# Designing a nanobody against a Parabasalia acetyltransferase

A proline at the end of a strand sits in the middle of the site on this target, a GNAT family acetyltransferase from Parabasalia, with loops and helices around it. All structures and binding effects described here are predicted by computation, not measured.

Target sequence: MLRHLTVRPGRFSDGDFVKTQIIKLSLLAEGFKTMPKIRGIDETWKKIINDPKSPVFIAEENGKPVCACTTSLNYQLHRGGEVLYIQELSVDESARKSGAGKAILEALEKYCKEKGIVAIDLTQPPPKSGYDEIRNKFYQKNGYELTGMGRTKEFQHNFVFE

Starting nanobody: EVQLVESGGGLVQAGGSLRLSCAASGSTSNLYAEGWYRQAPGKQRVVVASINSFFFTEYSNSVKGRFTISRDNAKNTVYLQMNSLKPEDTAVYYCWLQLRNDAKYWGQGTQVTVSS

Numbering runs sequentially along each chain, without an antibody scheme. In the binder's CDR1, Asn30 hydrogen-bonds to the backbone of target Ile49, while Tyr32 covers target Pro9, Gly10 and Arg11 and hydrogen-bonds to that arginine. In CDR2, Asn52 touches target Pro9, Phe54 sits against target Arg8, Pro9, Phe57 and Tyr111, Phe55 meets target Glu114 and Lys115, and Phe56 meets target Val7 and Lys110.

In CDR3, Arg100 pairs its backbone with that of target Phe12, lies against target Ile49 and hydrogen-bonds to the backbone of target Ile48, Asp51 and Ser54. Binder Asp102 rests on target Phe12 and Ser13, hydrogen-bonding to the serine's side chain and backbone.

Every replacement is made in the binder, starting from the best design so far, called the parent sequence.

Design 1. Judged against the parent sequence, replacing phenylalanine 54 with isoleucine and aspartate 102 with tyrosine diminishes predicted binding. Ile54 keeps the old ring's partners and adds target Val7. Tyr102 still bonds to target Ser13 but trades target Phe12 for Arg11, and binder Arg100 loses its backbone pairing. That disturbance may be the cost, though neither replacement is tested alone.

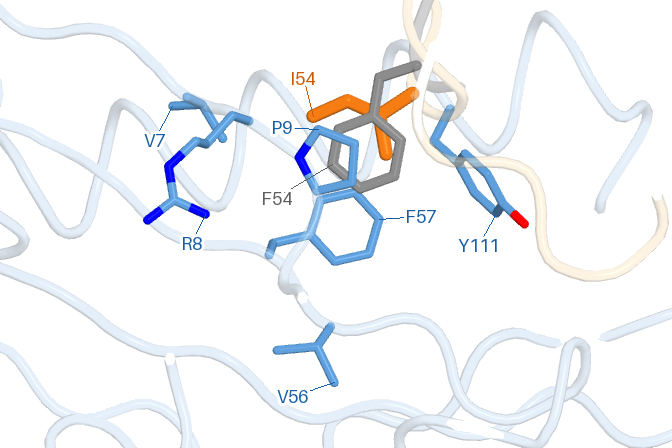
Phenylalanine 54 to isoleucine, with the old side chain gray, the new one orange and target residues, including Pro9, Phe57 and Tyr111, blue. Dashes in these pictures mark polar contacts in a single prediction; only those that persist from model to model count as bonds in the text.

Design 2. With serine 29 to threonine, asparagine 30 to aspartate, phenylalanine 54 to tryptophan and arginine 100 to glutamate in place, predicted binding falls sharply. No reliable complex emerges. Glutamate cannot donate hydrogen bonds to backbone carbonyls as arginine does, and tryptophan may crowd the space beside target Tyr111.

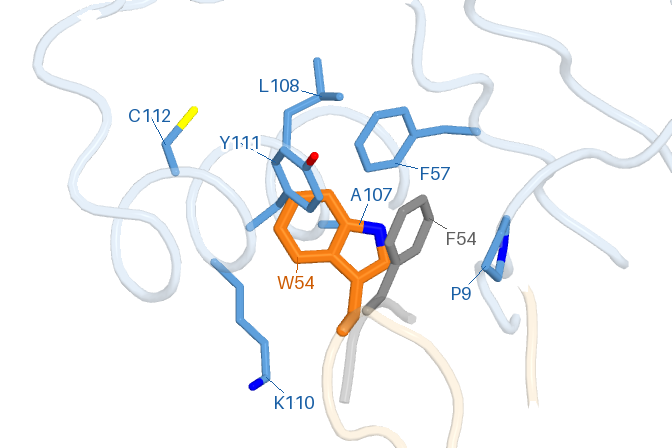
Phenylalanine 54 to tryptophan, overlaid on the parent pose near target Phe57 and Tyr111.

Design 3. Changing serine 53 to arginine and phenylalanine 54 to aspartate makes predicted binding much weaker. The binder cannot be placed with confidence. Ser53 only grazes target Pro9, so the likelier cause is the exchange of Phe54 for a charge against a largely nonpolar patch.

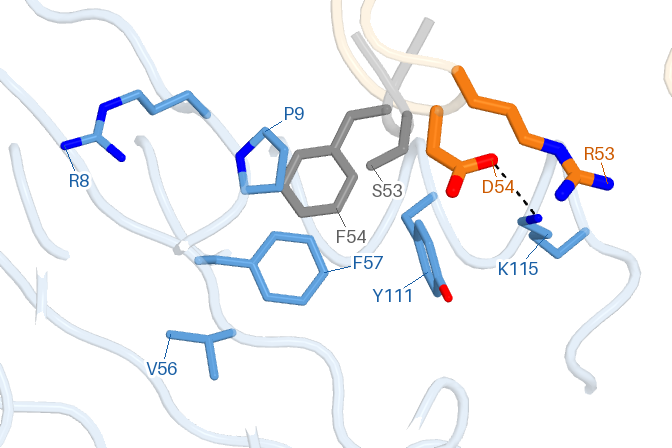
Phenylalanine 54 to aspartate and serine 53 to arginine, near target Pro9, Phe57 and Tyr111.

Design 4. The design carrying serine 29 to tyrosine, tyrosine 32 to leucine, phenylalanine 54 to histidine and asparagine 101 to histidine is predicted to be a far worse binder than the parent sequence. Its position on the target is uncertain. Both rings that cover target Pro9 change, one becoming aliphatic and the other smaller and more polar, which may undermine the central packing.

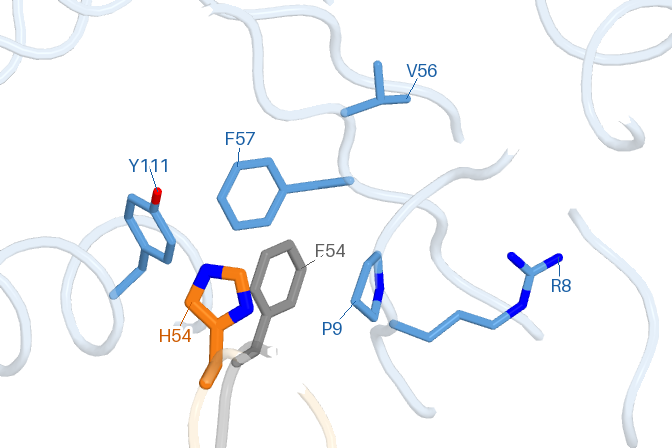
Phenylalanine 54 to histidine, overlaid on the parent pose near target Pro9, Phe57 and Tyr111.

Design 5. The modeled complex suggests that serine 29 to leucine with arginine 100 to methionine loosens binding. Leu29 finds no lasting partner. Met100 keeps the backbone pairing with target Phe12 but loses the other hydrogen bonds and the contact with target Ile49. A long side chain without a donor seems insufficient here.

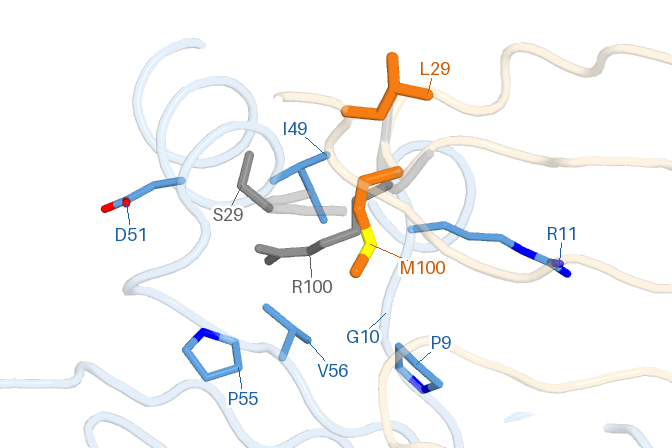
Arginine 100 to methionine and serine 29 to leucine, with target Arg11, Ile49 and Asp51.

Design 6. Relative to the parent sequence, glutamine 98 to arginine with aspartate 102 to glycine confers diminished predicted binding. Neither new residue holds a contact. Because Gln98 only brushes target Arg11, the loss probably lies in the hold of Asp102 on target Phe12 and Ser13.

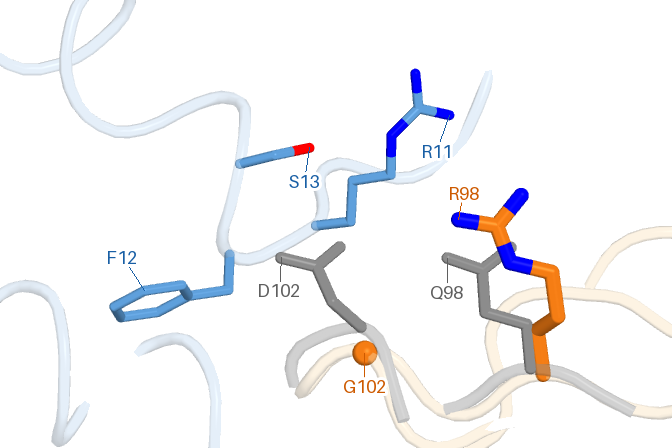
Aspartate 102 to glycine and glutamine 98 to arginine, near target Arg11, Phe12 and Ser13.

Design 7. With serine 29 to threonine, tyrosine 32 to isoleucine, phenylalanine 55 to isoleucine and arginine 100 to lysine in place, predicted binding stays about level. Lys100, another long, positive donor, reproduces the arginine's contacts. Ile32 retains target Pro9 and Arg11 without the hydrogen bond, and Ile55 scarcely reaches target Glu114. A new salt bridge from binder Asp102 to target Arg11 may offset these losses. The parent sequence is kept.

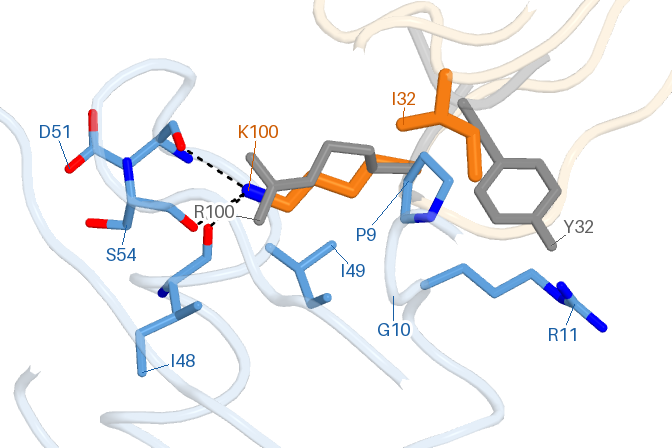
Arginine 100 to lysine and tyrosine 32 to isoleucine, near target Pro9, Ile48, Asp51 and Ser54.

Design 8. Changing tyrosine 32 to aspartate, serine 53 to glycine, phenylalanine 54 to tyrosine and arginine 100 to lysine makes predicted binding far weaker. No dependable pose is found. Lysine is tolerated in design 7, so suspicion falls on the replacements around target Pro9, which add charge, flexibility and a hydroxyl.

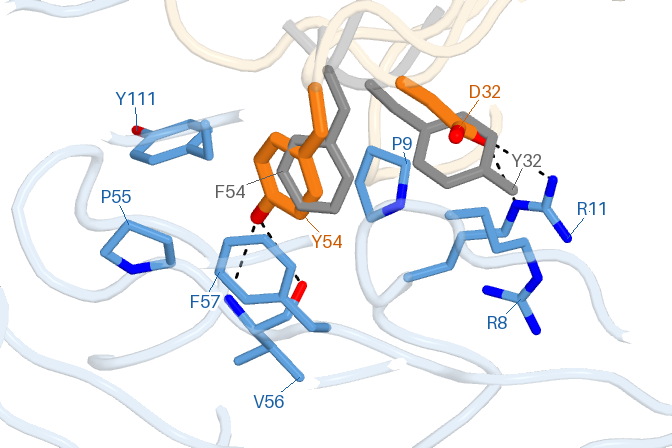
Phenylalanine 54 to tyrosine and tyrosine 32 to aspartate, near target Pro9, Arg11 and Phe57.

Design 9. The design with tyrosine 32 to isoleucine, phenylalanine 55 to leucine, arginine 100 to threonine and aspartate 102 to serine is expected to bind much worse than the parent sequence. It has no convincing orientation. The first two replacements resemble those of design 7, which points toward CDR3, where threonine is probably too short to reach the target carbonyls.

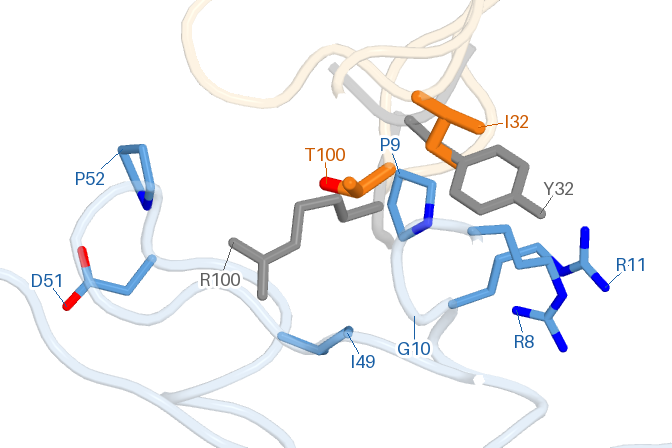
Arginine 100 to threonine and tyrosine 32 to isoleucine, near target Pro9, Arg11 and Ile49.

Design 10. Modeling suggests that tyrosine 32 to arginine, serine 53 to tyrosine, phenylalanine 54 to glycine and phenylalanine 55 to tryptophan greatly loosen binding. The complex is too uncertain to show contacts. Glycine would leave target Phe57 and Tyr111 uncovered, and Arg32 would face the like charge of target Arg11.

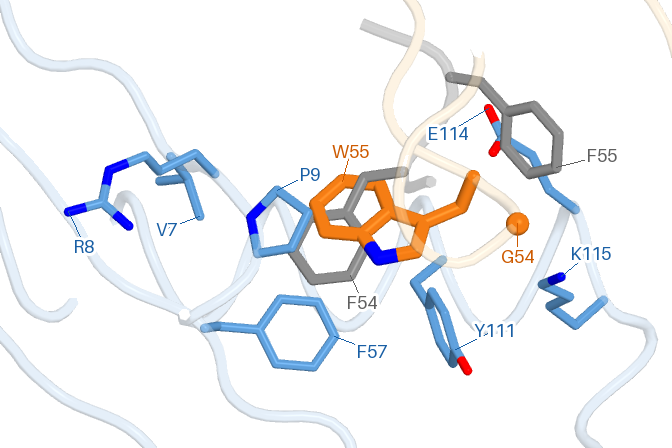
Phenylalanine 55 to tryptophan and phenylalanine 54 to glycine, near target Phe57, Tyr111 and Glu114.

Design 11. Judged against the parent sequence, phenylalanine 56 to isoleucine with arginine 100 to glycine diminishes computed binding. Ile56 leaves target Lys110 and only skims target Val7. Gly100, like methionine earlier, keeps just the backbone pairing, again suggesting that the side-chain hydrogen bonds matter.

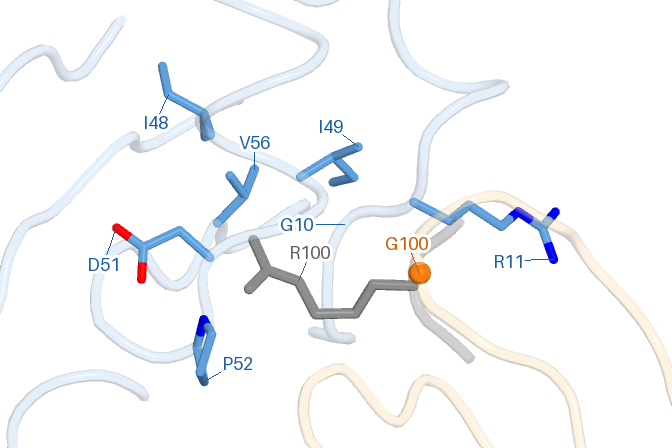
Arginine 100 to glycine, near target Ile48, Ile49 and Asp51.

Design 12. With tyrosine 32 to phenylalanine, serine 53 to arginine, phenylalanine 55 to tyrosine and phenylalanine 56 to leucine in place, predicted binding falls. Phe32 preserves the ring's packing but cannot hydrogen-bond to target Arg11, while Tyr55 and Leu56 make only glancing contact. Arg53 now leans on target Pro9, apparently without making up the difference.

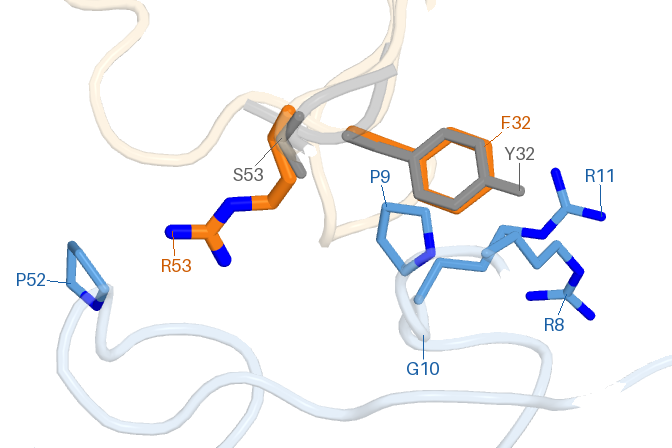
Tyrosine 32 to phenylalanine and serine 53 to arginine, near target Pro9, Gly10 and Arg11.

Design 13. Changing asparagine 101 to aspartate and aspartate 102 to threonine makes predicted binding weaker. Position 101 remains peripheral, but Thr102 loses the hydrogen bonds to target Ser13 and hardly meets target Phe12. A carboxylate suits the exposed amides at the start of a helix, and one placed a residue earlier seems no substitute.

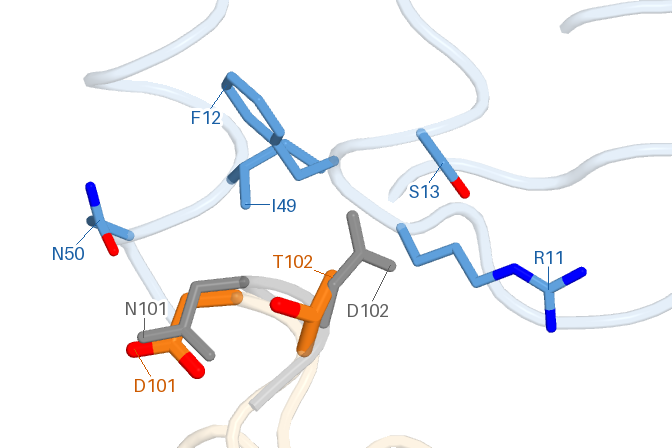
Aspartate 102 to threonine and asparagine 101 to aspartate, near target Phe12, Ser13 and Asn50.

Design 14. The design with serine 29 to isoleucine and tyrosine 32 to aspartate is predicted to be a far worse binder than the parent sequence. Ile29 makes no stable contact. Asp32 forms a salt bridge with target Arg11 but uncovers target Pro9 and Gly10, and binder Arg100 loses its bond to target Asp51. Charge pairing, even with new hydrogen bonds elsewhere, appears a poor exchange for nonpolar packing.

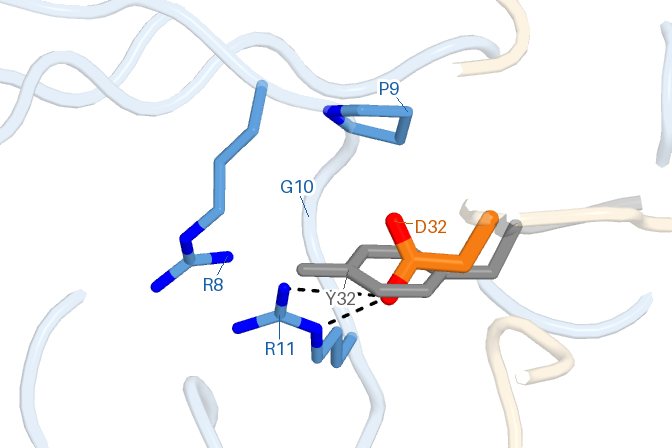
Tyrosine 32 to aspartate, near target Pro9, Gly10 and Arg11.

Design 15. The modeled complex suggests that asparagine 30 to threonine with asparagine 101 to serine tightens binding. Thr30 gives up the hydrogen bond to target Ile49 and settles against target Asn50 and Pro52, where its methyl group may suit the proline ring. Ser101 stays marginal, so threonine is the likelier contributor, though it is not tested alone. This design becomes the parent sequence.

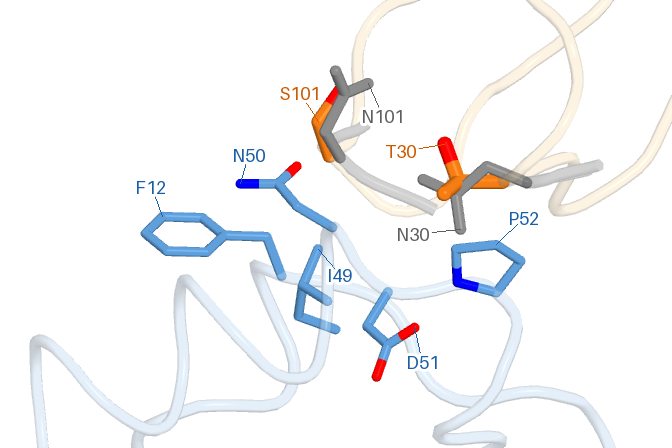
Asparagine 30 to threonine and asparagine 101 to serine, near target Ile49, Asn50 and Pro52.

Design 16. Judged against that parent sequence, serine 29 to alanine, asparagine 52 to aspartate, phenylalanine 56 to glycine and lysine 104 to glutamate confer improved predicted binding. Ala29 touches target Pro52 and Asp52 touches target Pro9, as their predecessors do. Gly56 releases target Lys110, Phe55 releases target Glu114, and position 104 still has no steady partner. Binder Gln98 takes over from Tyr32 in hydrogen-bonding to target Arg11. These contacts do not explain the gain, although added negative charge may complement target Arg8 and Arg11. All four replacements are carried forward.

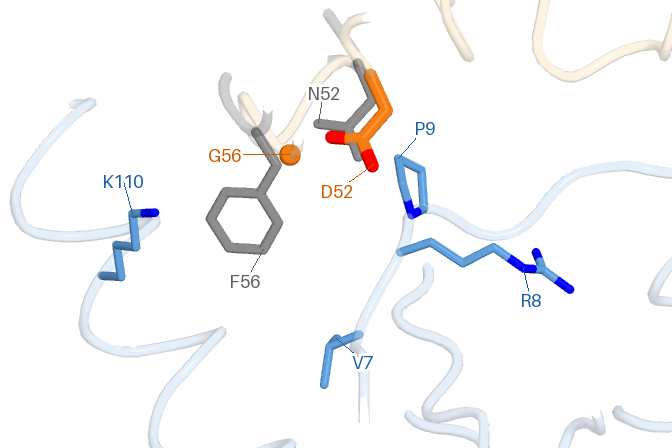
Asparagine 52 to aspartate and phenylalanine 56 to glycine, near target Arg8, Pro9 and Lys110.

Design 17. With tyrosine 32 to isoleucine and serine 53 to glycine in place, predicted binding falls steeply. Ile32 loses target Gly10, Gln98 loses its bond to target Arg11, and Thr30 leaves target Asn50. Gly53 grazes target Lys115 instead of Pro9, and Phe55 picks up target Val7 and Ala107, suggesting a shifted CDR2. Since isoleucine is tolerated in design 7, the glycine or the different surrounding sequence may be responsible.

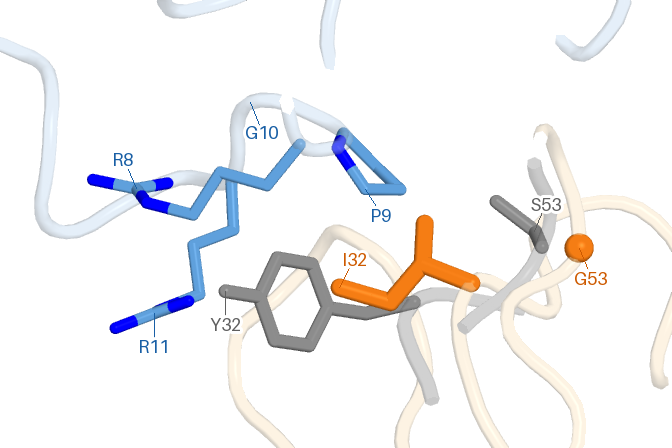
Tyrosine 32 to isoleucine and serine 53 to glycine, near target Pro9, Gly10 and Arg11.

The best sequence overall is design 16, which includes both replacements from design 15. Its interface is modeled with confidence, and it is predicted to bind better than the starting nanobody.

Final nanobody: EVQLVESGGGLVQAGGSLRLSCAASGSTATLYAEGWYRQAPGKQRVVVASIDSFFGTEYSNSVKGRFTISRDNAKNTVYLQMNSLKPEDTAVYYCWLQLRSDAEYWGQGTQVTVSS

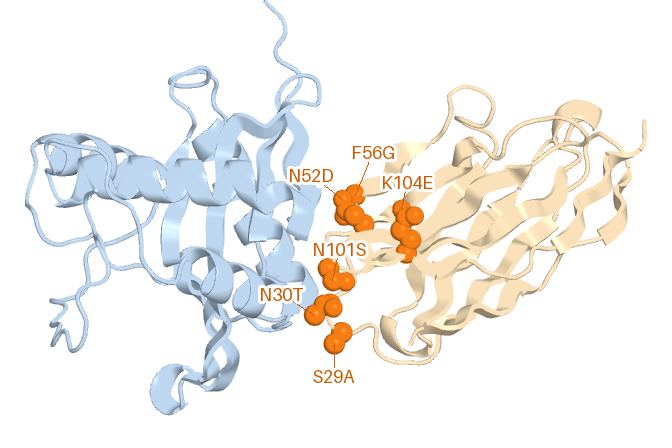
The final complex, with the target pale blue, the binder pale orange and side chains that differ from the start as orange spheres.

The predictions favor a binder that covers target Pro9 and its neighbors with nonpolar surface, supplied by Tyr32 and Phe54. Every design that replaces Phe54 fares worse, though always alongside other replacements. Isoleucine can serve at binder position 32 in one setting, whereas designs with a charge there fare far worse.

In CDR3, the predictions favor a long, positive donor at position 100, arginine or possibly lysine, to reach the backbone of target Ile48, Asp51 and Ser54, and aspartate at 102 to engage target Ser13. At the rim, they favor threonine at binder position 30 against target Pro52, together with serine at 101. They also favor Ala29, Asp52, Gly56 and Glu104 as a group, so the binder appears not to need a ring at 56. The choices to avoid are a charge at 32, a polar or very small residue at 54, an uncharged or acidic residue at 100, loss of the aspartate at 102 and, less certainly, glycine at 53.